The target is a bacterial transcriptional regulator of the HxlR family. Its binding site, engaged here by a nanobody (VHH), is a largely helical patch with a nonpolar center and charged edges.

Target sequence: MATAVHGTTDRRPLGDHGETTASLGCPVARTAQIIGNKWTPLIVRDLADSRRRFSELERSLTGISPKTLSERLKRLEEAGVVERRCFAEVPPRVEYALTPKGHALLPVIEQMRAFGNRWLPAEECDDADAATHHADHEA

Starting nanobody sequence: QLQLVESGGGLVQAGGSLRLSCTASGSIDVAGWFRQGPGKEREFVAVILWNTGFTYYVDSVKGRFTISRDNAKNTLYLQMNSLKSEDTAVYYCAAIEEGSSRSSSYWGKGTRVTVSS

A model of the two together, with the target as the first chain:
């Protein structure tokens, strides 16, 4: 696959660092700016079925710090993937839900899950637990 | 302005099957099904990426419902098998129009599905 056939630029795009617009020109790079960390795909997954309060997400995403969750939700809001709704109740209720763009991410998350199931099996604590295939894994 | 018209709803016995259709007036980028049961909020059911065919389903319908599309007819389908009383709802199609720079969706008016015991 000779990628330089139509271009006169004598630069081999191994790693393709210099000739593309900044990483934001590539649609994979643009998507990775949103979901390219451990927690963001899991947040989107956990919002698939229903809107959630911050505390519900914090509980379902075991090990996430409140600061990290807040930062990820803010990024998702800015990207138009998640909407934050504040209801004027006493006390005030705040919930997060997927936008239409957020729902369009769900098939991508499903493919991540499929890849993980197929190619990245859960680590086992010892050989006796190898057949459990549960989502939890421990070194 | 994308127009979406659902059809195929009706009365069906538990264990039965029903196929919903949603015809669009223009090109679709992403399409999906939502439903609203009696006294409940509208909930997501399934989504399909029009160009790749990749899908996602909520757990409660996996293995029973199949979302699909027909490019030539600009039509979205939901095949519903092994229907249960909890599937009773008004079913809505929703879509994002191809080429749209905004992330807003268009919605149909809904088609009623009633599953009797």
């Amino acid at each position: 696959m000779a990628t330089a056939v139509h271009g006169t630029t004598d630069r081999r795009p191994l790693g393709d660092h210099g000739e593309t617009t900044a990483s934001l020109g590539c649609p994979v790079a643009r998507t990775a700016q949103i979901i390219g960390n451990k927690w963001t795909p899991l947040i989107v997954r956990d919002l698939a079925d229903s809107r959630r309060r911050f505390s519900e997400l914090e509980r379902s995403l075991t090990g996430i710090s409140p600061k990290t969750l807040s930062e990820r939700l803010k990024r998702l809001e800015e990207a138009g993937v998640v909407e934050r709704r504040c209801f004027a109740e006493v006390p005030p209720r705040v919930e997060y839900a997927l936008t239409p763009k957020g729902h369009a991410l769900l098939p991508v998350i499903e493919q991540m899950r499929a890849f993980g199931n197929r190619w990245l099996p859960a680590e086992e604590c010892d050989d006796a637990d190898a057949a459990t295939h549960h989502a939890d894994h421990e070194a | 302005q994308l127009q979406l018209v659902e059809s195929g709803g009706g009365l069906v016995q538990a264990g039965g099957s029903l196929r919903l259709s949603c015809t669009a007036s223009g090109s679709i980028d992403v399409a999906g099904w939502f439903r609203q049961g009696p006294g409940k909020e509208r909930e997501f059911v399934a989504v399909i990426l029009w160009n790749t065919g990749f899908t996602y389903y909520v757990d409660s319908v996996k293995g029973r419902f199949t979302i699909s599309r027909d490019n030539a007819k600009n039509t979205l389908y939901l095949q519903m098998n092994s229907l249960k009383s909890e599937d009773t709802a008004v079913y809505y199609c929703a879509a994002i129009e191809e080429g749209s720079s905004r992330s807003s969706s268009y919605w149909g008016k809904g088609t009623r599905v009633t599953v009797s015991s």

All structures and outcomes below come from computational prediction, not from measurement. Numbering is sequential along each chain, without an antibody scheme.

At the outset, nanobody Val30, Phe34, Phe44, Val47, Leu49 and Tyr56 covered the center of the site, around target His103, Ala104, Leu106 and Pro107. At the edge, nanobody Glu41 formed a salt bridge with target Arg51. Each variant introduced swaps into the parent, the best nanobody up to that point.

## Variant 1

Val30→Ala/Phe54→Ser/Tyr56→Arg altered three contacting residues: Val30 had touched target Ala104, Phe54 target Gln111, and Tyr56 target Ala48, Leu106, Pro107 and Glu110. The calculation strongly disfavored the variant. No reliable pose emerged, possibly because so much nonpolar surface was removed at once.

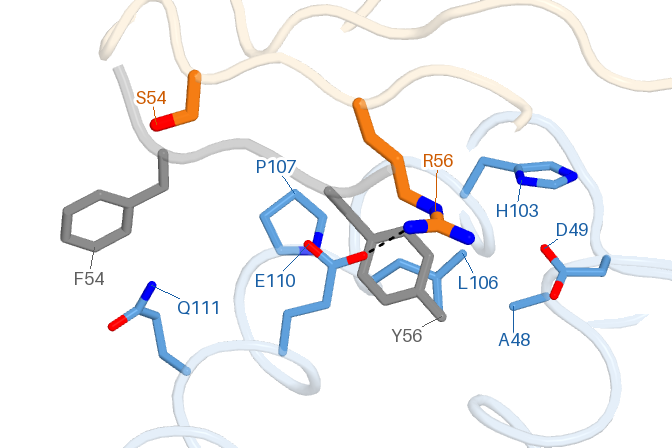
Tyr56→Arg and Phe54→Ser near target Ala48, Pro107, Glu110 and Gln111, with old side chains gray, new ones orange and target residues blue. These views use one predicted model apiece and draw its polar contacts as dashes; some don't hold up in repeat predictions, and the text doesn't count them.

## Variant 2

In Leu49→Val/Thr55→Val/Tyr56→Val/Ser105→Gly, the tyrosine was replaced along with Leu49, which lay against target Ala104 and Pro107, Thr55, which grazed target Pro107 and Glu110, and Ser105, which met target Pro100. This variant scored below the parent. Its placement was uncertain; the shorter side chains may have failed to reach their partners.

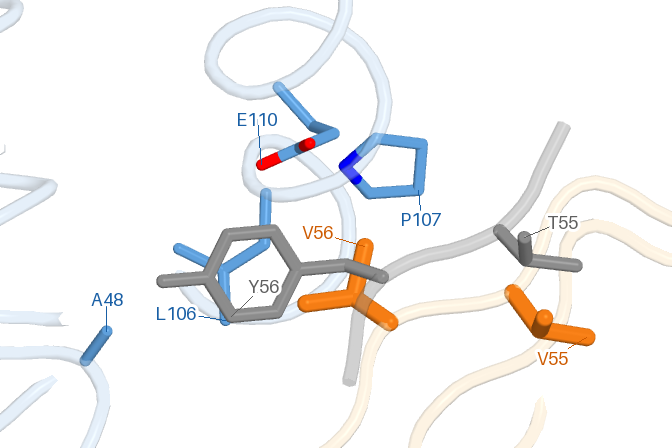
Tyr56→Val and Thr55→Val beside target Ala48, Leu106, Pro107 and Glu110.

## Variant 3

Val47→Ala changed a single residue resting on target Pro107. The variant was predicted to bind much more weakly and could not be placed with confidence. The two methyl groups of valine probably filled space against the proline ring that alanine left empty.

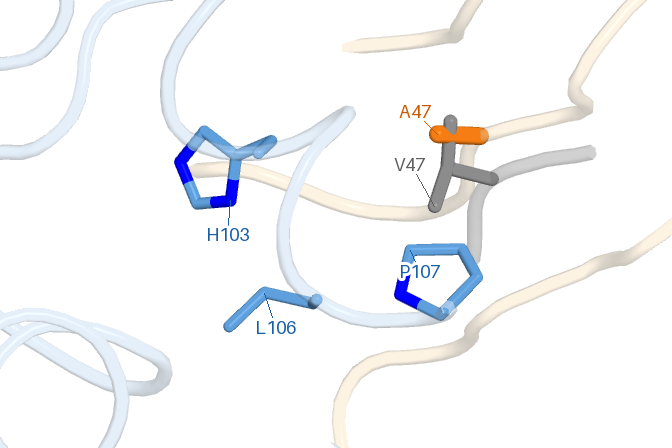
Val47→Ala with target His103, Leu106 and Pro107.

## Variant 4

Asn51→Gln/Phe54→Leu/Ile96→Asp/Ser100→Lys involved two residues without steady contacts, plus Phe54 on target Gln111 and Ile96 on target Pro100. Together, the swaps were expected to hurt. No dependable pose was obtained. A carboxylate facing the nonpolar proline was a plausible cause, although it was not tested alone.

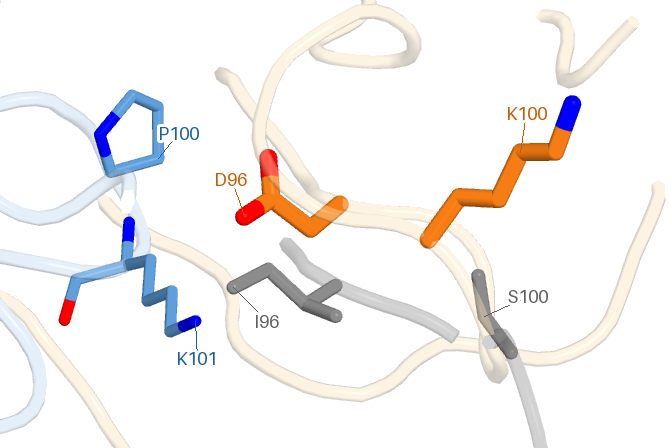
Ile96→Asp and Ser100→Lys near target Pro100 and Lys101.

## Variant 5

Ile96→Phe exchanged the branched side chain on target Pro100 for an aromatic one. The variant was favored by the calculation and became the parent. Phe96 reached both Pro100 and His103 of the target, and salt bridges appeared from nanobody Lys62 to target Glu110 and from nanobody Glu98 to target Lys101. Nanobody Ser103 also took over from Ser105 against target Pro100. Broader packing and the new charge pairs may both have contributed.

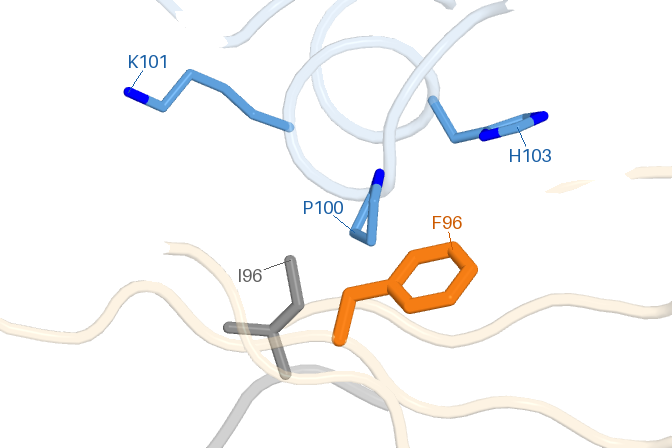
Ile96→Phe beside target Pro100, Lys101 and His103.

## Variant 6

Leu49→Asp/Phe54→Asn/Tyr56→Arg was made in the new parent, where Leu49 touched target Pro107, Phe54 only brushed target Pro107 and Gln111, and Tyr56 retained its original partners. Predicted binding was far weaker, and the pose was unresolved. Charged and polar groups presumably made a poor cover for the proline.

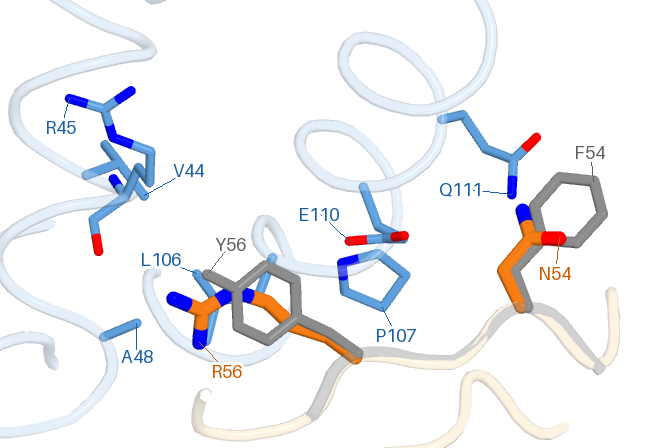
Tyr56→Arg and Phe54→Asn, overlaid on the parent's pose, with target Ala48, Pro107, Glu110 and Gln111.

## Variant 7

Ser103→Gly removed the small side chain now lying against target Pro100. It scored far below the parent and yielded no trustworthy pose. In this Phe96 background, the serine may have supplied a needed contact or restrained its loop.

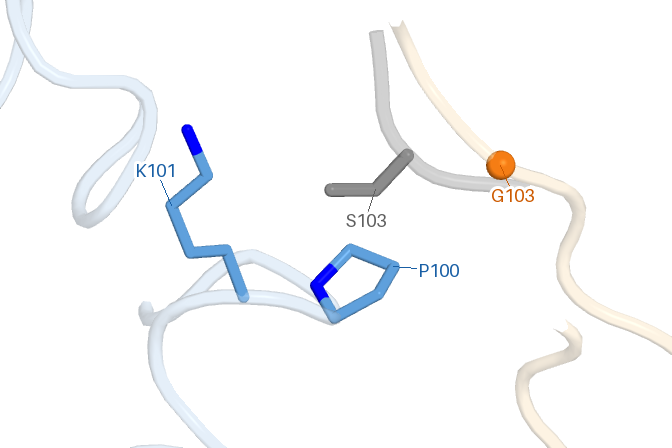
Ser103→Gly, overlaid on the parent's pose, near target Pro100 and Lys101.

## Variant 8

Phe54→Arg/Tyr56→Leu/Ser105→Leu replaced the tyrosine spanning target Ala48, Leu106, Pro107 and Glu110, and two marginal contacts: Phe54 near target Pro107 and Gln111, and Ser105 near target Pro100. The combination was heavily disfavored by the calculation. No convincing complex was modelled; leucine perhaps could not cover the same surface as the tyrosine ring.

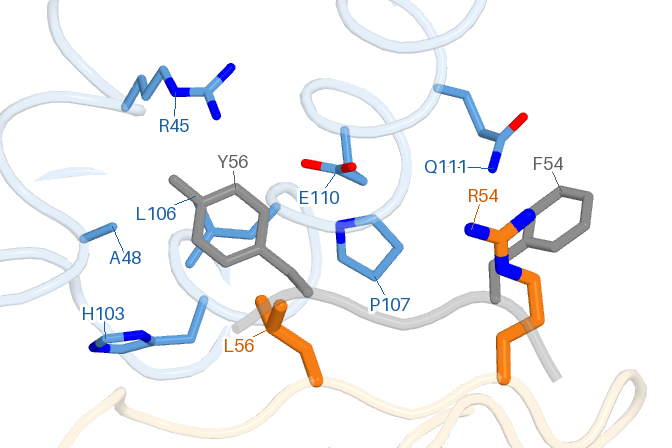
Tyr56→Leu and Phe54→Arg with target Ala48, Leu106, Pro107, Glu110 and Gln111.

## Variant 9

Before the swaps Leu49→Asp/Glu98→Asp/Ser103→Phe, Leu49 rested on target Pro107, Glu98 paired with target Lys101, and Ser103 met target Pro100. The variant fell far below the parent. Asp49 only skimmed target Pro107 and the shorter Asp98 lost the salt bridge. These losses apparently outweighed the packing of Phe103 on target Pro100 and Lys101 and the return of nanobody Ser105 to that proline.

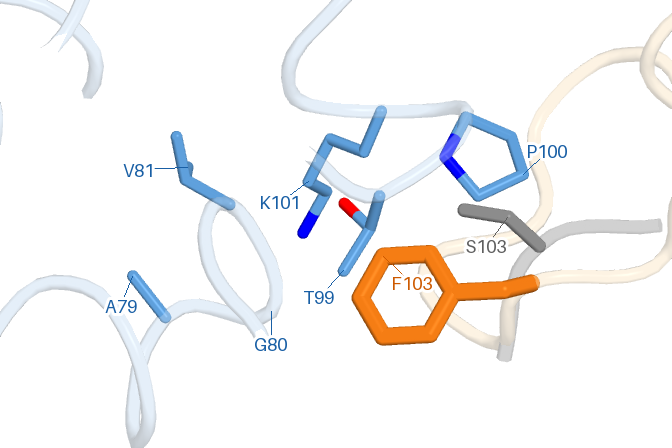
Ser103→Phe near target Thr99, Pro100 and Lys101.

## Variant 10

Phe54→Leu/Phe96→Ile/Ser103→Gly changed residues that had, respectively, grazed target Pro107 and Gln111, covered target Pro100 and His103, and touched target Pro100. This variant was predicted to bind more tightly and was carried forward. Leu54 settled against target Gln111, while nanobody Ile96 and Ser105 met target Pro100, which Gly103 scarcely reached. Both salt bridges gained in variant 5 disappeared, so the contacts did not readily explain the gain. The contrast with variant 7 suggested that the effect of Gly103 depended on the residues at nanobody positions 54 or 96.

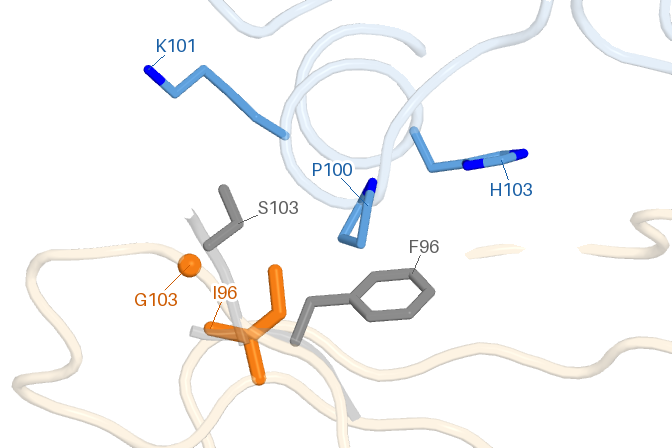
Phe96→Ile and Ser103→Gly beside target Pro100, Lys101 and His103.

## Variant 11

Tyr56→Met changed only the residue contacting target Ala48, Leu106, Pro107 and Glu110. The swap was expected to hurt severely, and no reliable pose remained. Hydrophobicity alone seemed insufficient here, since flexible methionine lacks both the flat ring and the hydroxyl of tyrosine.

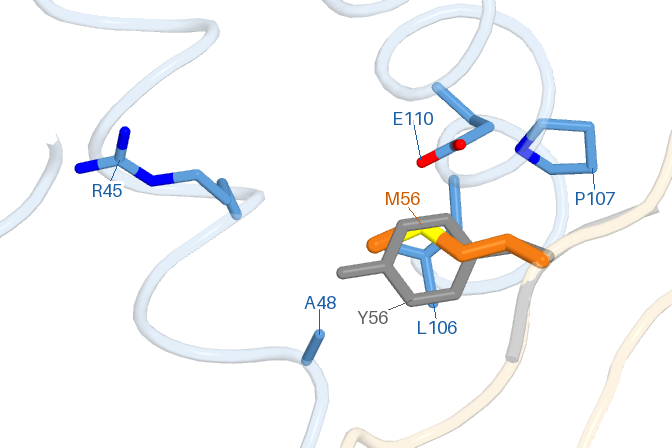
Tyr56→Met with target Arg45, Ala48, Leu106, Pro107 and Glu110.

## Variant 12

Val30→Tyr enlarged the side chain facing target Ala104. The calculation placed it far below the parent. Tyr30 kept that contact and added target Pro100 and His103, so lost contacts were not the explanation. The ring may have crowded a space better suited to valine.

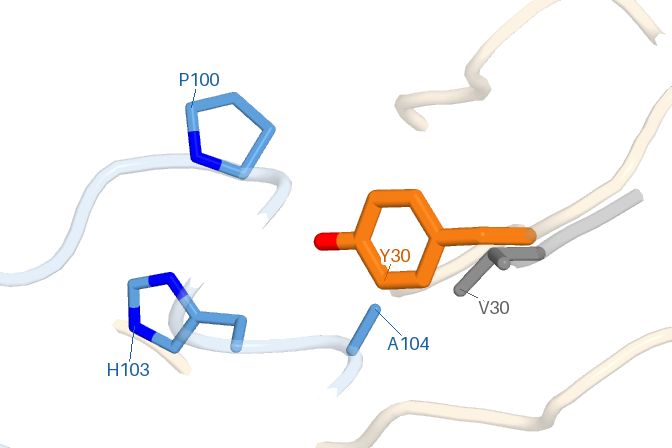
Val30→Tyr beside target Pro100, His103 and Ala104.

## Variant 13

Leu54→Trp put an indole in place of the leucine on target Gln111. Much weaker binding was predicted. The pose shifted, with Trp54 lying on target Leu106, Pro107 and Glu110. Despite some new contacts elsewhere, nanobody Phe44 left target Leu106 and nanobody Val47 left target Pro107, suggesting that the bulky ring disrupted the central packing.

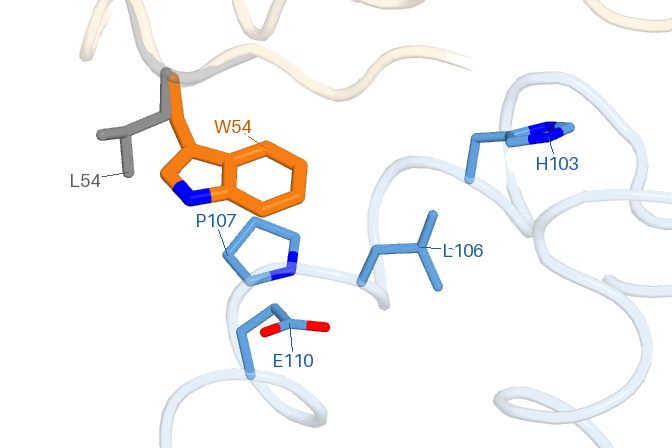
Leu54→Trp, with the parent overlaid on the new pose, near target His103, Leu106, Pro107 and Glu110.

## Variant 14

Leu49→Ile/Tyr56→Ile/Ile96→Pro/Ser105→Asp affected two residues over target Pro107 and its neighbors, followed by two on target Pro100. The set was strongly disfavored by the calculation and gave no well-defined pose. Losing the tyrosine may have been enough, although a backbone-restricting proline and an added charge could also have mattered.

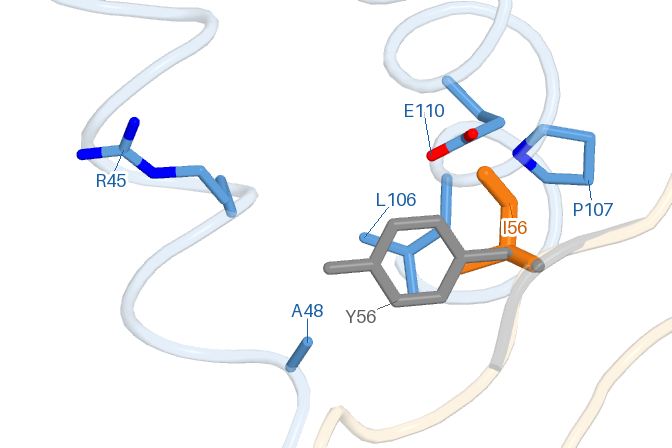
Tyr56→Ile, overlaid on the parent's pose, with target Ala48, Leu106, Pro107 and Glu110.

## Variant 15

Of the residues replaced in Thr55→Pro/Ser101→Leu/Arg102→Ser/Ser105→Ala, Thr55 lightly touched target Pro107 and Glu110, Ser105 lay on target Pro100, and the other two had no steady partner. The variant scored above the parent and replaced it. Ala105 kept the proline contact, Pro55 remained peripheral, and Leu101 and Ser102 made no lasting contact. The contacts therefore did not explain the gain, which may have reflected altered backbone preferences.

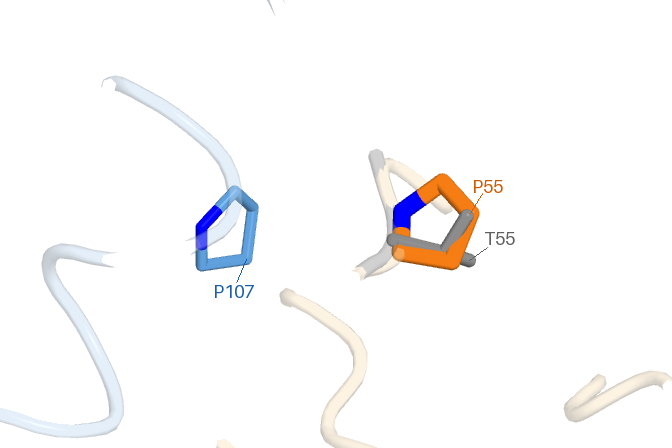
Thr55→Pro beside target Pro107.

## Final design and preferences of the site

Variant 15 was the best overall and scored far above the starting nanobody, with moderate confidence in its modelled interface. Its net swaps were Phe54→Leu/Thr55→Pro/Ser101→Leu/Arg102→Ser/Ser103→Gly/Ser105→Ala. All were adopted in groups, so none could be credited individually.

Final nanobody sequence: QLQLVESGGGLVQAGGSLRLSCTASGSIDVAGWFRQGPGKEREFVAVILWNTGLPYYVDSVKGRFTISRDNAKNTLYLQMNSLKSEDTAVYYCAAIEEGSLSGSAYWGKGTRVTVSS

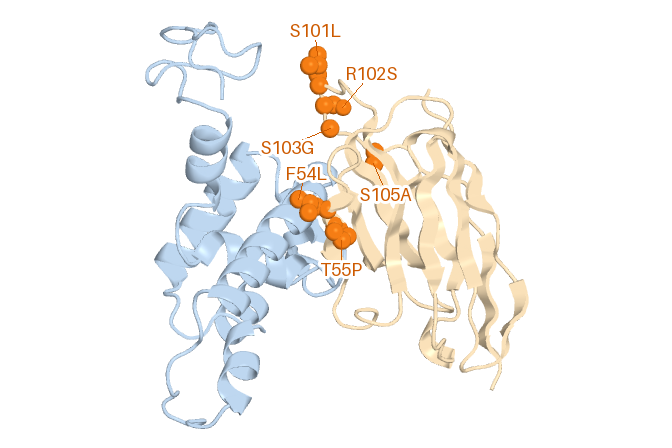
The final complex, with the target pale blue, the nanobody pale orange and side chains that differ from the start as orange spheres.

The predictions favored a closely fitted, nonpolar cover for target His103, Ala104, Leu106 and Pro107. Single swaps gave the clearest support to nanobody Tyr56, with its broad ring, and to compact valines at positions 30 and 47. Nanobody Leu49 was replaced only in combinations, all disfavored, while its Phe34, Phe44 and salt-bridging Glu41 went untested. Leucine at nanobody position 54 suited target Gln111. Against target Pro100, the favored designs carried hydrophobic isoleucine or phenylalanine at position 96 and a small residue at 105.

The calculations argued against replacing nanobody Tyr56, trimming Val47, or introducing tyrosine at 30 or tryptophan at 54. Less directly, they also disfavored charged side chains against either target proline. Overall, they favored preserving the central packing over simply adding contacts.